The target is an anti-sigma factor antagonist from Pseudomonadota.

Target sequence: MMQVDVRDDAGIVLIEPTGDIDGKTAPDFQDQVLVRVQPGARIVLNLARVPFMSSAGLRSMLLIYREAKSRGAKVVLAQVNKDIRGSMSATGFLSFFVVCDSVQDGMREAGG

Starting nanobody, numbered sequentially along the chain: QVQLVESGGGSVQAGGSLRLSCAASGYISSFDMVGWFRQAPGKEREGVAALFTIVDKTYYADSVKGRFTVSLDNAKNTVYLQMNSLKPEDTALYYCAAEKELGLGPLLPANYDYWGQGTQVTVSA

Predicted complex (target, then binder):
């Protein structure tokens, strides 16, 4: 079971999924993020409560990146655990995203 | 059932160029990864170049970087490998491969389930 919490904080959309992002949950996760990727959107995706991301989850991240780039939106990642960061690094996808250690840093980066 | 068929192999002198093609019988865009691999006599199959179909992300073995270019033509359902500045060391049977799931290590043969039969490239000194 995966849950996605979303709030607006000072013009920045904070998206906080909880649970694994795998073949079962990635479509819903992807859809909930993509609906917020509007032209010029500023988004922080806080992965603090995401312990695991499968290849399907990584694919969802790439689709999110592509849509954000197309619409001039900015998606900043926060609190990406070591295993997920390792997977992103191994595929070369880590460089597609700004990755921050805290939500506060992520909010500052997305706003700036 | 997806089939991959390579073409464009042949003999060329060192410094020459060849363009390999890989035609897919199904939708190539339904795969997350497509790649080119090669196997020289007495050696293990190794990754040469790979491409993720949903983003502009390509991967190259160090030995071919700057000389080889992988690309995808979705309209023709075909993956290409442009090989420039060929060296005798590039002599091998070249395979096209594809995979429906994004995997770690796009140049690792073990991450690919769908393979062509291969096309021979021979580069003479």
């Amino acid at each position: 079971m995966m849950q996605v919490d979303v709030r607006d904080d000072a013009g920045i959309v904070l998206i906080e999924p909880t649970g694994d992002i795998d073949g079962k949950t990635a479509p819903d996760f992807q859809d909930q993020v993509l609906v917020r990727v509007q032209p010029g959107a500023r988004i922080v995706l806080n992965l603090a409560r995401v312990p695991f991301m499968s290849s399907a989850g990584l694919r969802s991240m790439l689709l999110i990146y592509r849509e954000a780039k197309s619409r001039g939106a900015k998606v900043v990642l926060a609190q990406v655990n070591k295993d997920i960061r390792g997977s992103m690094s191994a595929t070369g996808f880590l460089s597609f995203f700004v990755v921050c250690d805290s939500v506060q840093d992520g909010m500052r980066e997305a706003g700036g | 059932q997806v089939q991959l068929v390579e073409s464009g192999g042949g003999s060329v002198q060192a410094g020459g160029s060849l363009r390999l093609s890989c035609a897919a019988s199904g939708y190539i865009s339904s795969f997350d990864m497509v790649g080119w691999f090669r196997q020289a006599p007495g050696k293990e199959r190794e990754g040469v170049a790979a491409l993720f179909t949903i983003v502009d992300k390509t991967y190259y073995a160090d030995s071919v970087k700057g000389r080889f270019t992988v690309s995808l033509d979705n309209a023709k359902n075909t993956v290409y490998l442009q090989m420039n500045s060929l060296k005798p060391e590039d002599t091998a049977l070249y395979y096209c491969a594809a995979e429906k799931e994004l995997g770690l290590g796009p140049l690792l043969p073990a991450n690919y389930d769908y393979w062509g039969q291969g096309t021979q490239v021979t580069v003479s000194a």

All structures and binding outcomes here are computer predictions, and none has been measured.

The first step makes three changes in the nanobody's CDR2: Ile54→Val, Lys57→Asn and Tyr59→Gln. Predicted binding falls far behind that of the starting design, which stays as the reference. There, Ile54 rests against target Arg59, Leu62 and Leu63, with a backbone hydrogen bond to Arg66. Lys57 lies on target Gly92 and Phe96, and Tyr59 leans on target Thr91 while hydrogen bonding to its backbone. Each replacement is smaller and probably covers less surface, but the variant has no reliable pose and the blame can't be divided.

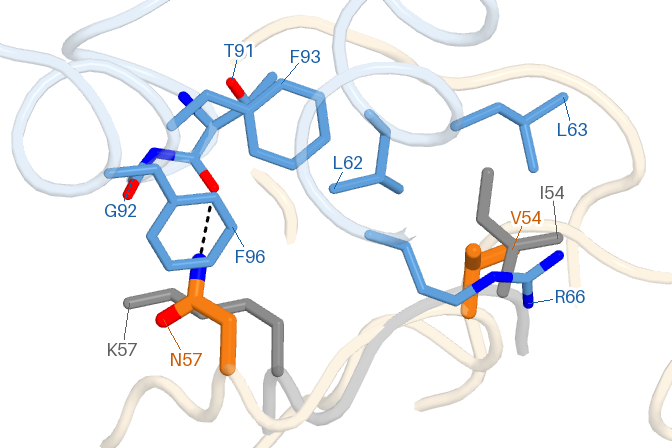
Ile54→Val and Lys57→Asn near target Leu62, Arg66, Gly92 and Phe96, with old side chains in gray, new ones in orange and target residues in blue. Only one of the repeated predictions is pictured each time, with dashes for its possible hydrogen bonds; a bond that most other predictions lack is treated as absent in the text.

Leu104→Phe, in CDR3, seems to hurt modelled binding. The leucine sits against target Ser87, while the model can't place the phenylalanine variant with confidence. A rigid ring may be harder to fit beside that small polar residue.

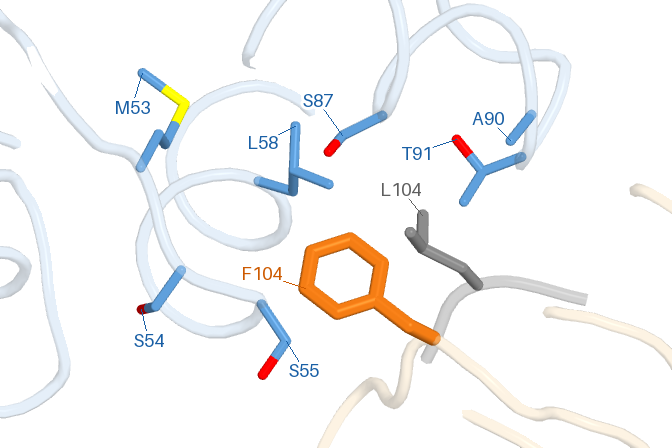
Leu104→Phe among target Ser55, Leu58, Ser87 and Thr91.

With Phe52→Asn in CDR2, the nanobody is expected to associate much less readily than the reference. Phe52 touches target Phe93, and no convincing pose survives the swap. With the rest of this design unchanged, a small amide likely leaves that aromatic surface poorly covered.

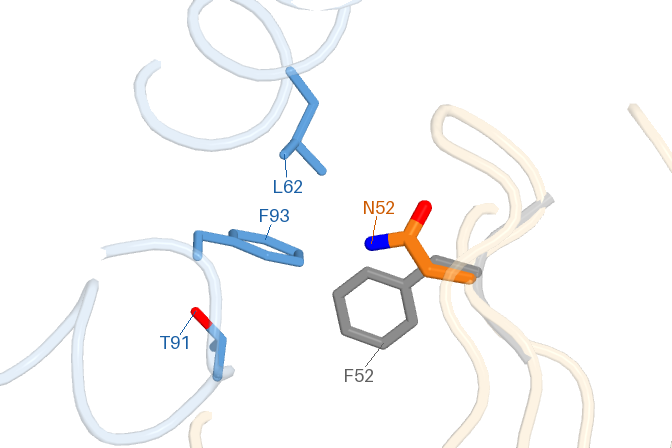
Phe52→Asn, overlaid on the earlier design's pose, near target Leu62, Thr91 and Phe93.

Lys57→Leu is a probable wash for predicted binding. Leucine keeps the lysine's contacts with target Gly92 and Phe96 and also reaches Phe93. The charge appears dispensable, so the lysine may contribute mostly through its hydrocarbon stem. The extra contact brings no clear gain, and the reference keeps Lys57.

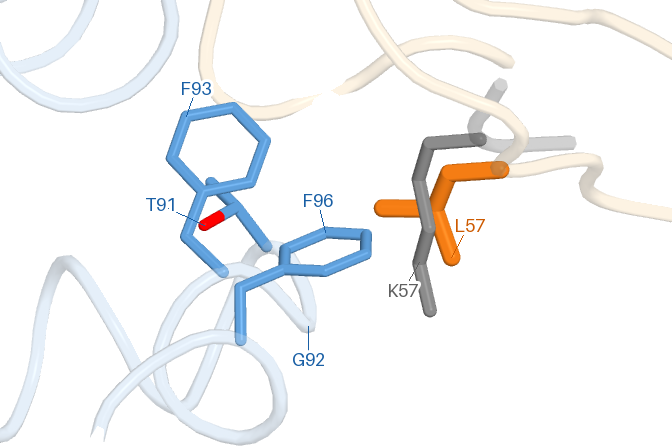
Lys57→Leu beside target Thr91, Gly92, Phe93 and Phe96.

Next come Phe52→Leu, Tyr59→His and Leu104→Met together. Computed binding trails the reference by a wide margin. The original residues meet target Phe93, Thr91 and Ser87 respectively, and the variant's placement is uncertain. Histidine may be too short to reproduce the tyrosine's hydrogen bond, though either of the other changes could be responsible.

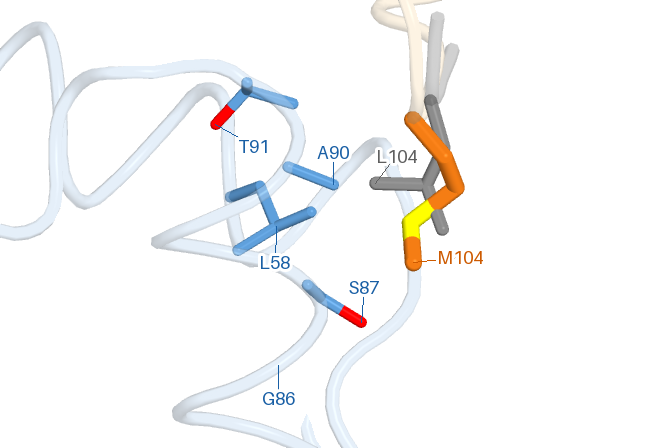
Leu104→Met near target Leu58, Ser87, Ala90 and Thr91.

Ile54→Trp appears to do serious harm to predicted binding. The isoleucine nestles against a target helix at Arg59, Leu62 and Leu63, whereas the tryptophan variant finds no dependable pose. The indole may be too bulky to let the loop sit close and keep its backbone hydrogen bond to target Arg66.

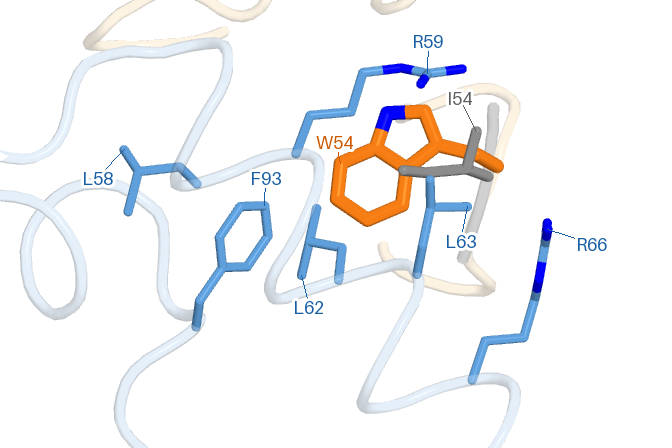
Ile54→Trp, superimposed on the earlier design's pose, with target Arg59, Leu62, Leu63 and Arg66.

A CDR3 variant carrying Glu101→Leu, Leu102→Phe and Leu104→Phe is predicted to associate less readily than the reference. Glu101 only grazes target Ser55, but Leu102 makes a backbone hydrogen bond to that serine and presses on target Leu58 and Phe93. The new pose is unresolved. Since Leu104→Phe is already unfavorable alone, this step says little about the other two changes.

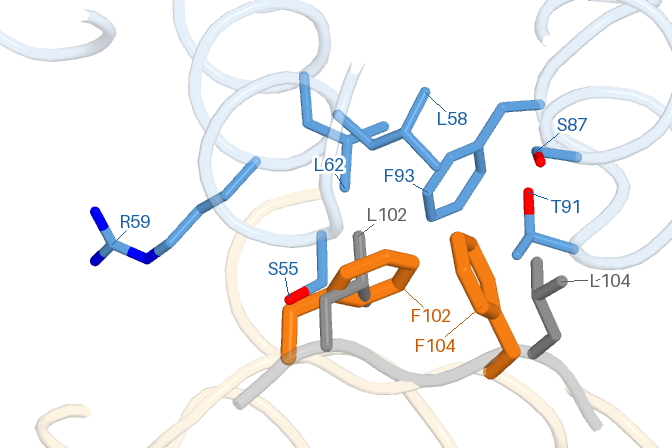
Leu102→Phe and Leu104→Phe around target Ser55, Leu58, Ser87 and Phe93.

Val55→Ile, in CDR2, is a probable major impairment in the model. Valine fits against target Leu62 and Phe96, and with isoleucine the complex no longer has a trustworthy pose. Both residues are hydrophobic and beta-branched, so the likely problem is a fit too snug for one more carbon.

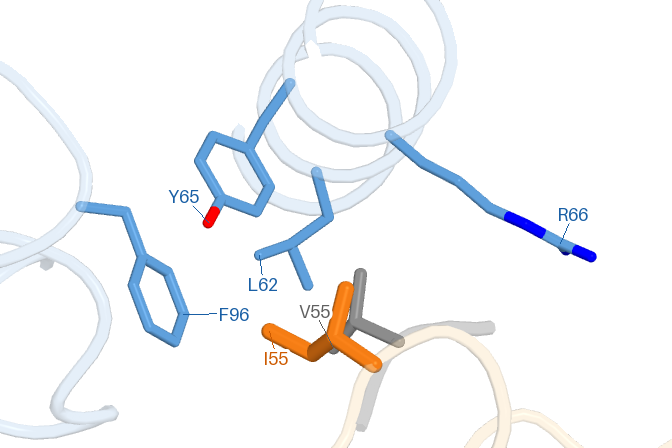
Val55→Ile next to target Leu62, Tyr65, Arg66 and Phe96.

Predicted binding by the Ile54→Glu variant lands well below the reference. Target Arg59 and Arg66 might look like salt-bridge partners, but no credible pose emerges. Isoleucine also covers target Leu62 and Leu63, and burying a carboxylate against them would be costly. Together with the tryptophan result, this suggests the site wants moderate size and nonpolar character.

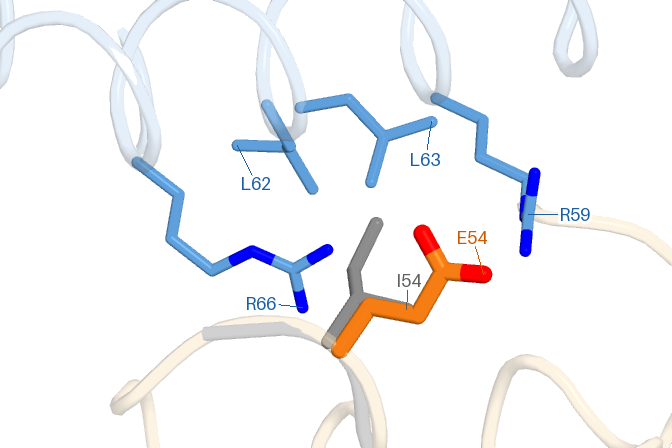
Ile54→Glu, laid over the earlier design's pose, amid target Arg59, Leu62, Leu63 and Arg66.

The combination of Asp32→Ser, Phe52→Tyr and Lys57→Gly seems to hurt computed binding badly. In the reference, Asp32 of CDR1 lies against target Arg59 and forms a salt bridge with it. Serine can't supply that charge, glycine has no side chain to lay on target Phe96, and tyrosine brings a hydroxyl near target Phe93. With no firm pose, any of these could explain the drop.

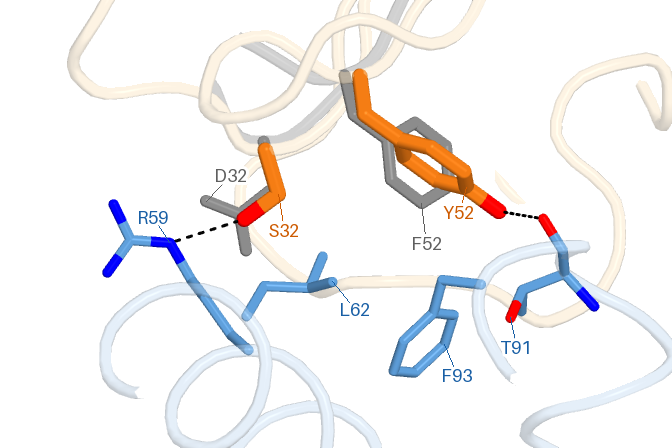
Phe52→Tyr and Asp32→Ser near target Arg59, Leu62 and Phe93.

With Phe52→Asn, Lys57→Leu and Leu102→Met, the nanobody is predicted to associate more readily, and all three changes enter the reference. Asn52 just brushes target Leu62 and Phe93, while Leu57 covers target Gly92, Phe93 and Phe96. Met102 keeps the backbone hydrogen bond to target Ser55 and the contacts with Leu58 and Phe93, and adds Arg59. Elsewhere, the nanobody's Leu104 leaves target Ser87.

Context matters here, because Asn52 alone is very damaging and Leu57 alone is neutral. Perhaps Leu57 and the flexible methionine take over the job of covering target Phe93, making the ring at position 52 unnecessary. Met102 isn't tested alone, so the credit belongs to the set.

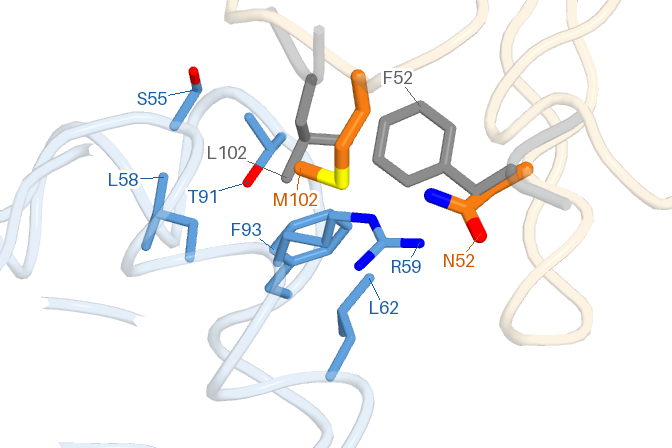
Leu102→Met and Phe52→Asn with target Ser55, Leu58, Arg59 and Phe93.

Leu108→Asn, in CDR3, probably makes no difference to modelled binding, and it isn't kept. Neither residue has a lasting contact with the target, which may be why a polar replacement is tolerated. The nanobody's Tyr59 stops packing against target Thr91, at no evident cost.

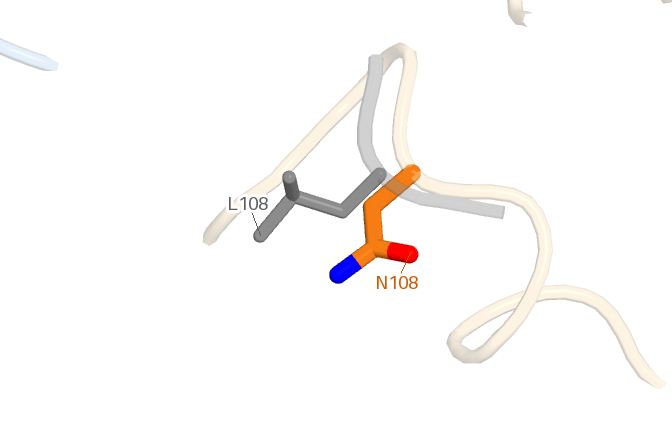
Leu108→Asn, with no target residue close enough to draw.

The next step combines Ile54→Tyr, Tyr59→Ser and Gly103→Ala. Expected binding falls far short of the reference, where Ile54 contacts target Arg59, Leu62 and Arg66, Tyr59 bonds to the backbone of target Thr91, and Gly103 skims target Ser55. The variant can't be positioned reliably. A ring at 54 recalls the tryptophan result, and serine at 59 probably can't reach its partner, but neither effect is isolated.

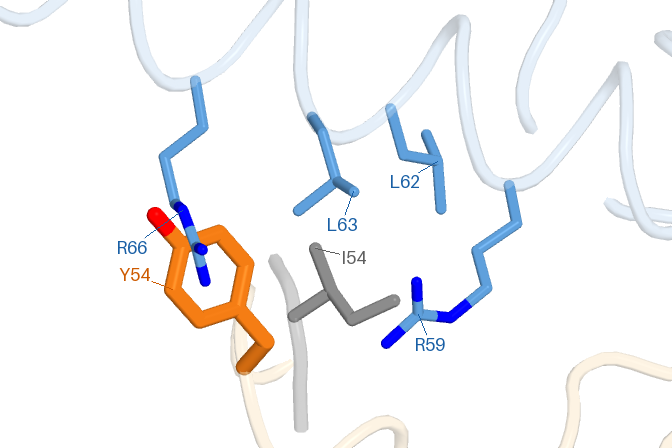
Ile54→Tyr, placed on the earlier design's pose, beside target Arg59, Leu62, Leu63 and Arg66.

Thr58→Pro, in CDR2, seems to help predicted binding and is carried forward. Neither threonine nor proline touches the target consistently, so contacts don't explain the gain. Proline restricts the backbone and might steady its neighbors, Leu57 and Tyr59, in a useful conformation.

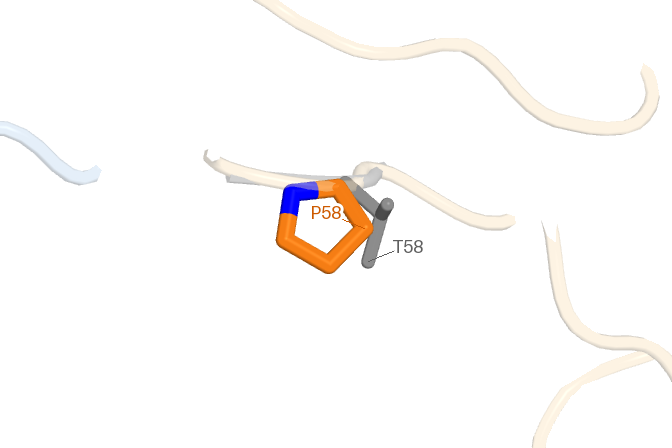
Thr58→Pro, with no target residue within drawing range.

With Asn52→Phe, Leu57→Arg and Met102→Phe, the model expects association to be much poorer than for the reference. All three outgoing residues border target Phe93, Asn52 only lightly, and Met102 also rests on target Arg59. No clear pose replaces this arrangement. Two rings might crowd the patch, and arginine could suit it badly. The starting design does accommodate Phe52 and a positive charge at 57, so neither feature is ruled out in general.

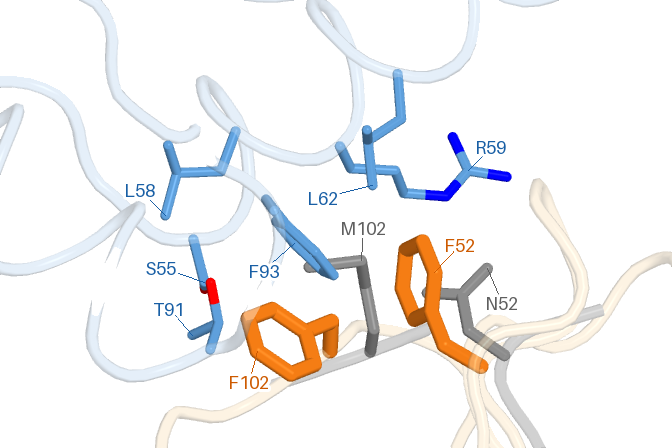
Met102→Phe and Asn52→Phe around target Leu58, Arg59, Leu62 and Phe93.

Gly103→Thr, in CDR3, is a probable improvement in computed binding and joins the reference. Threonine makes only glancing contact with target Ser55, just as glycine does, and Tyr59 gives up its packing on target Thr91. Nothing in those contacts accounts for the gain. Replacing a flexible glycine may help organize the loop between Met102 and Leu104.

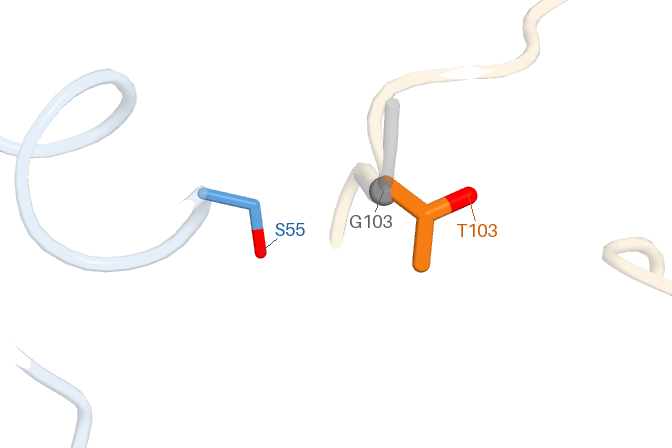
Gly103→Thr next to target Ser55.

Predicted binding by the variant with Ile54→Phe, Leu57→Ile and Leu104→Phe lags far behind the reference. At this point Ile54 lies on target Leu62, Leu63 and Arg66, Leu57 still spans target Gly92, Phe93 and Phe96, and Leu104 has settled against target Ser55 and Leu58. The variant yields no secure pose. Aromatic replacements at 54 and 104 have each fared poorly alone, so the isoleucine at 57 can't be judged separately.

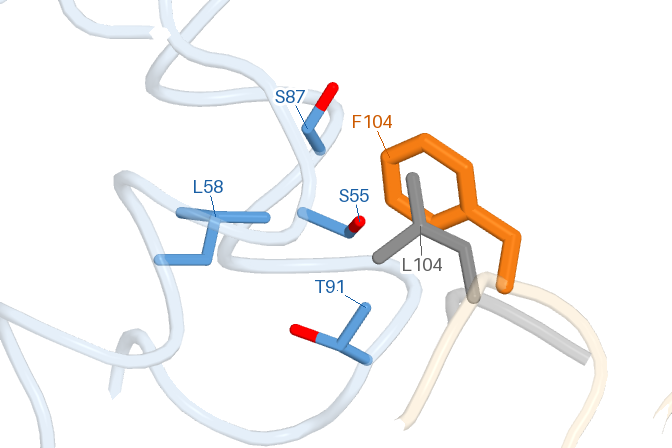
Leu104→Phe, overlaid on the earlier design's pose, near target Ser55, Leu58, Ser87 and Thr91.

Leu57→Val seems to hurt predicted binding severely. Valine keeps the contact with target Phe96 but loses Gly92 and Phe93. Both lysine and leucine reach Gly92, so length, or the absence of a branch next to the backbone, probably matters more here than hydrophobicity alone.

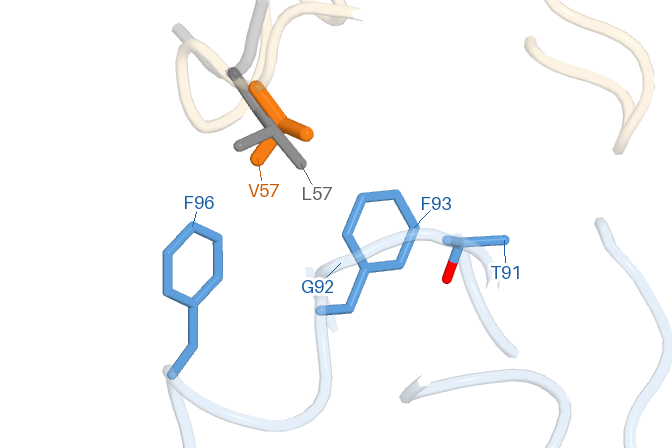
Leu57→Val facing target Thr91, Gly92, Phe93 and Phe96.

The best design overall carries Phe52→Asn, Lys57→Leu, Thr58→Pro, Leu102→Met and Gly103→Thr. It has a confidently modelled interface and is predicted to bind far better than the starting nanobody.

Its sequence is: QVQLVESGGGSVQAGGSLRLSCAASGYISSFDMVGWFRQAPGKEREGVAALNTIVDLPYYADSVKGRFTVSLDNAKNTVYLQMNSLKPEDTALYYCAAEKEMTLGPLLPANYDYWGQGTQVTVSA

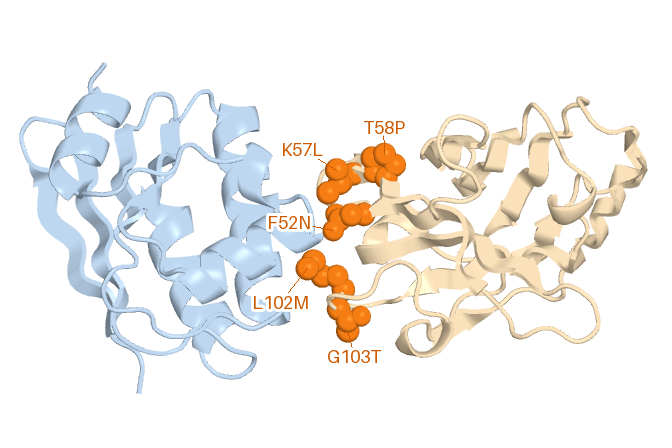
The whole final complex, with the target in pale blue, the nanobody in pale orange and side chains that differ from the start as orange spheres.

Against this target, the predictions favor closely fitted aliphatic side chains over a largely helical, hydrophobic patch. In CDR2, that means Ile54 on target Leu62, Leu63 and Arg66, Val55 on target Leu62, Tyr65 and Phe96, and Leu57 across target Gly92, Phe93 and Phe96. In CDR3, it means Met102 on target Arg59 and Phe93, and Leu104 on target Ser55 and Leu58.

Two polar contacts persist, the salt bridge from Asp32 to target Arg59 and the hydrogen bond from Tyr59 to the backbone of target Thr91. Both look worth keeping, although neither residue is changed on its own. The model also favors Pro58 and Thr103, possibly for their effect on loop shape, and it accepts Asn52 in the company of Leu57 and Met102.

The predictions argue against a large ring or a negative charge at nanobody position 54, extra bulk at 55, a short side chain at 57 and phenylalanine at 104. Even a one-carbon change can be costly at this interface, so matching the shape of each site appears to count for more than adding hydrophobic surface.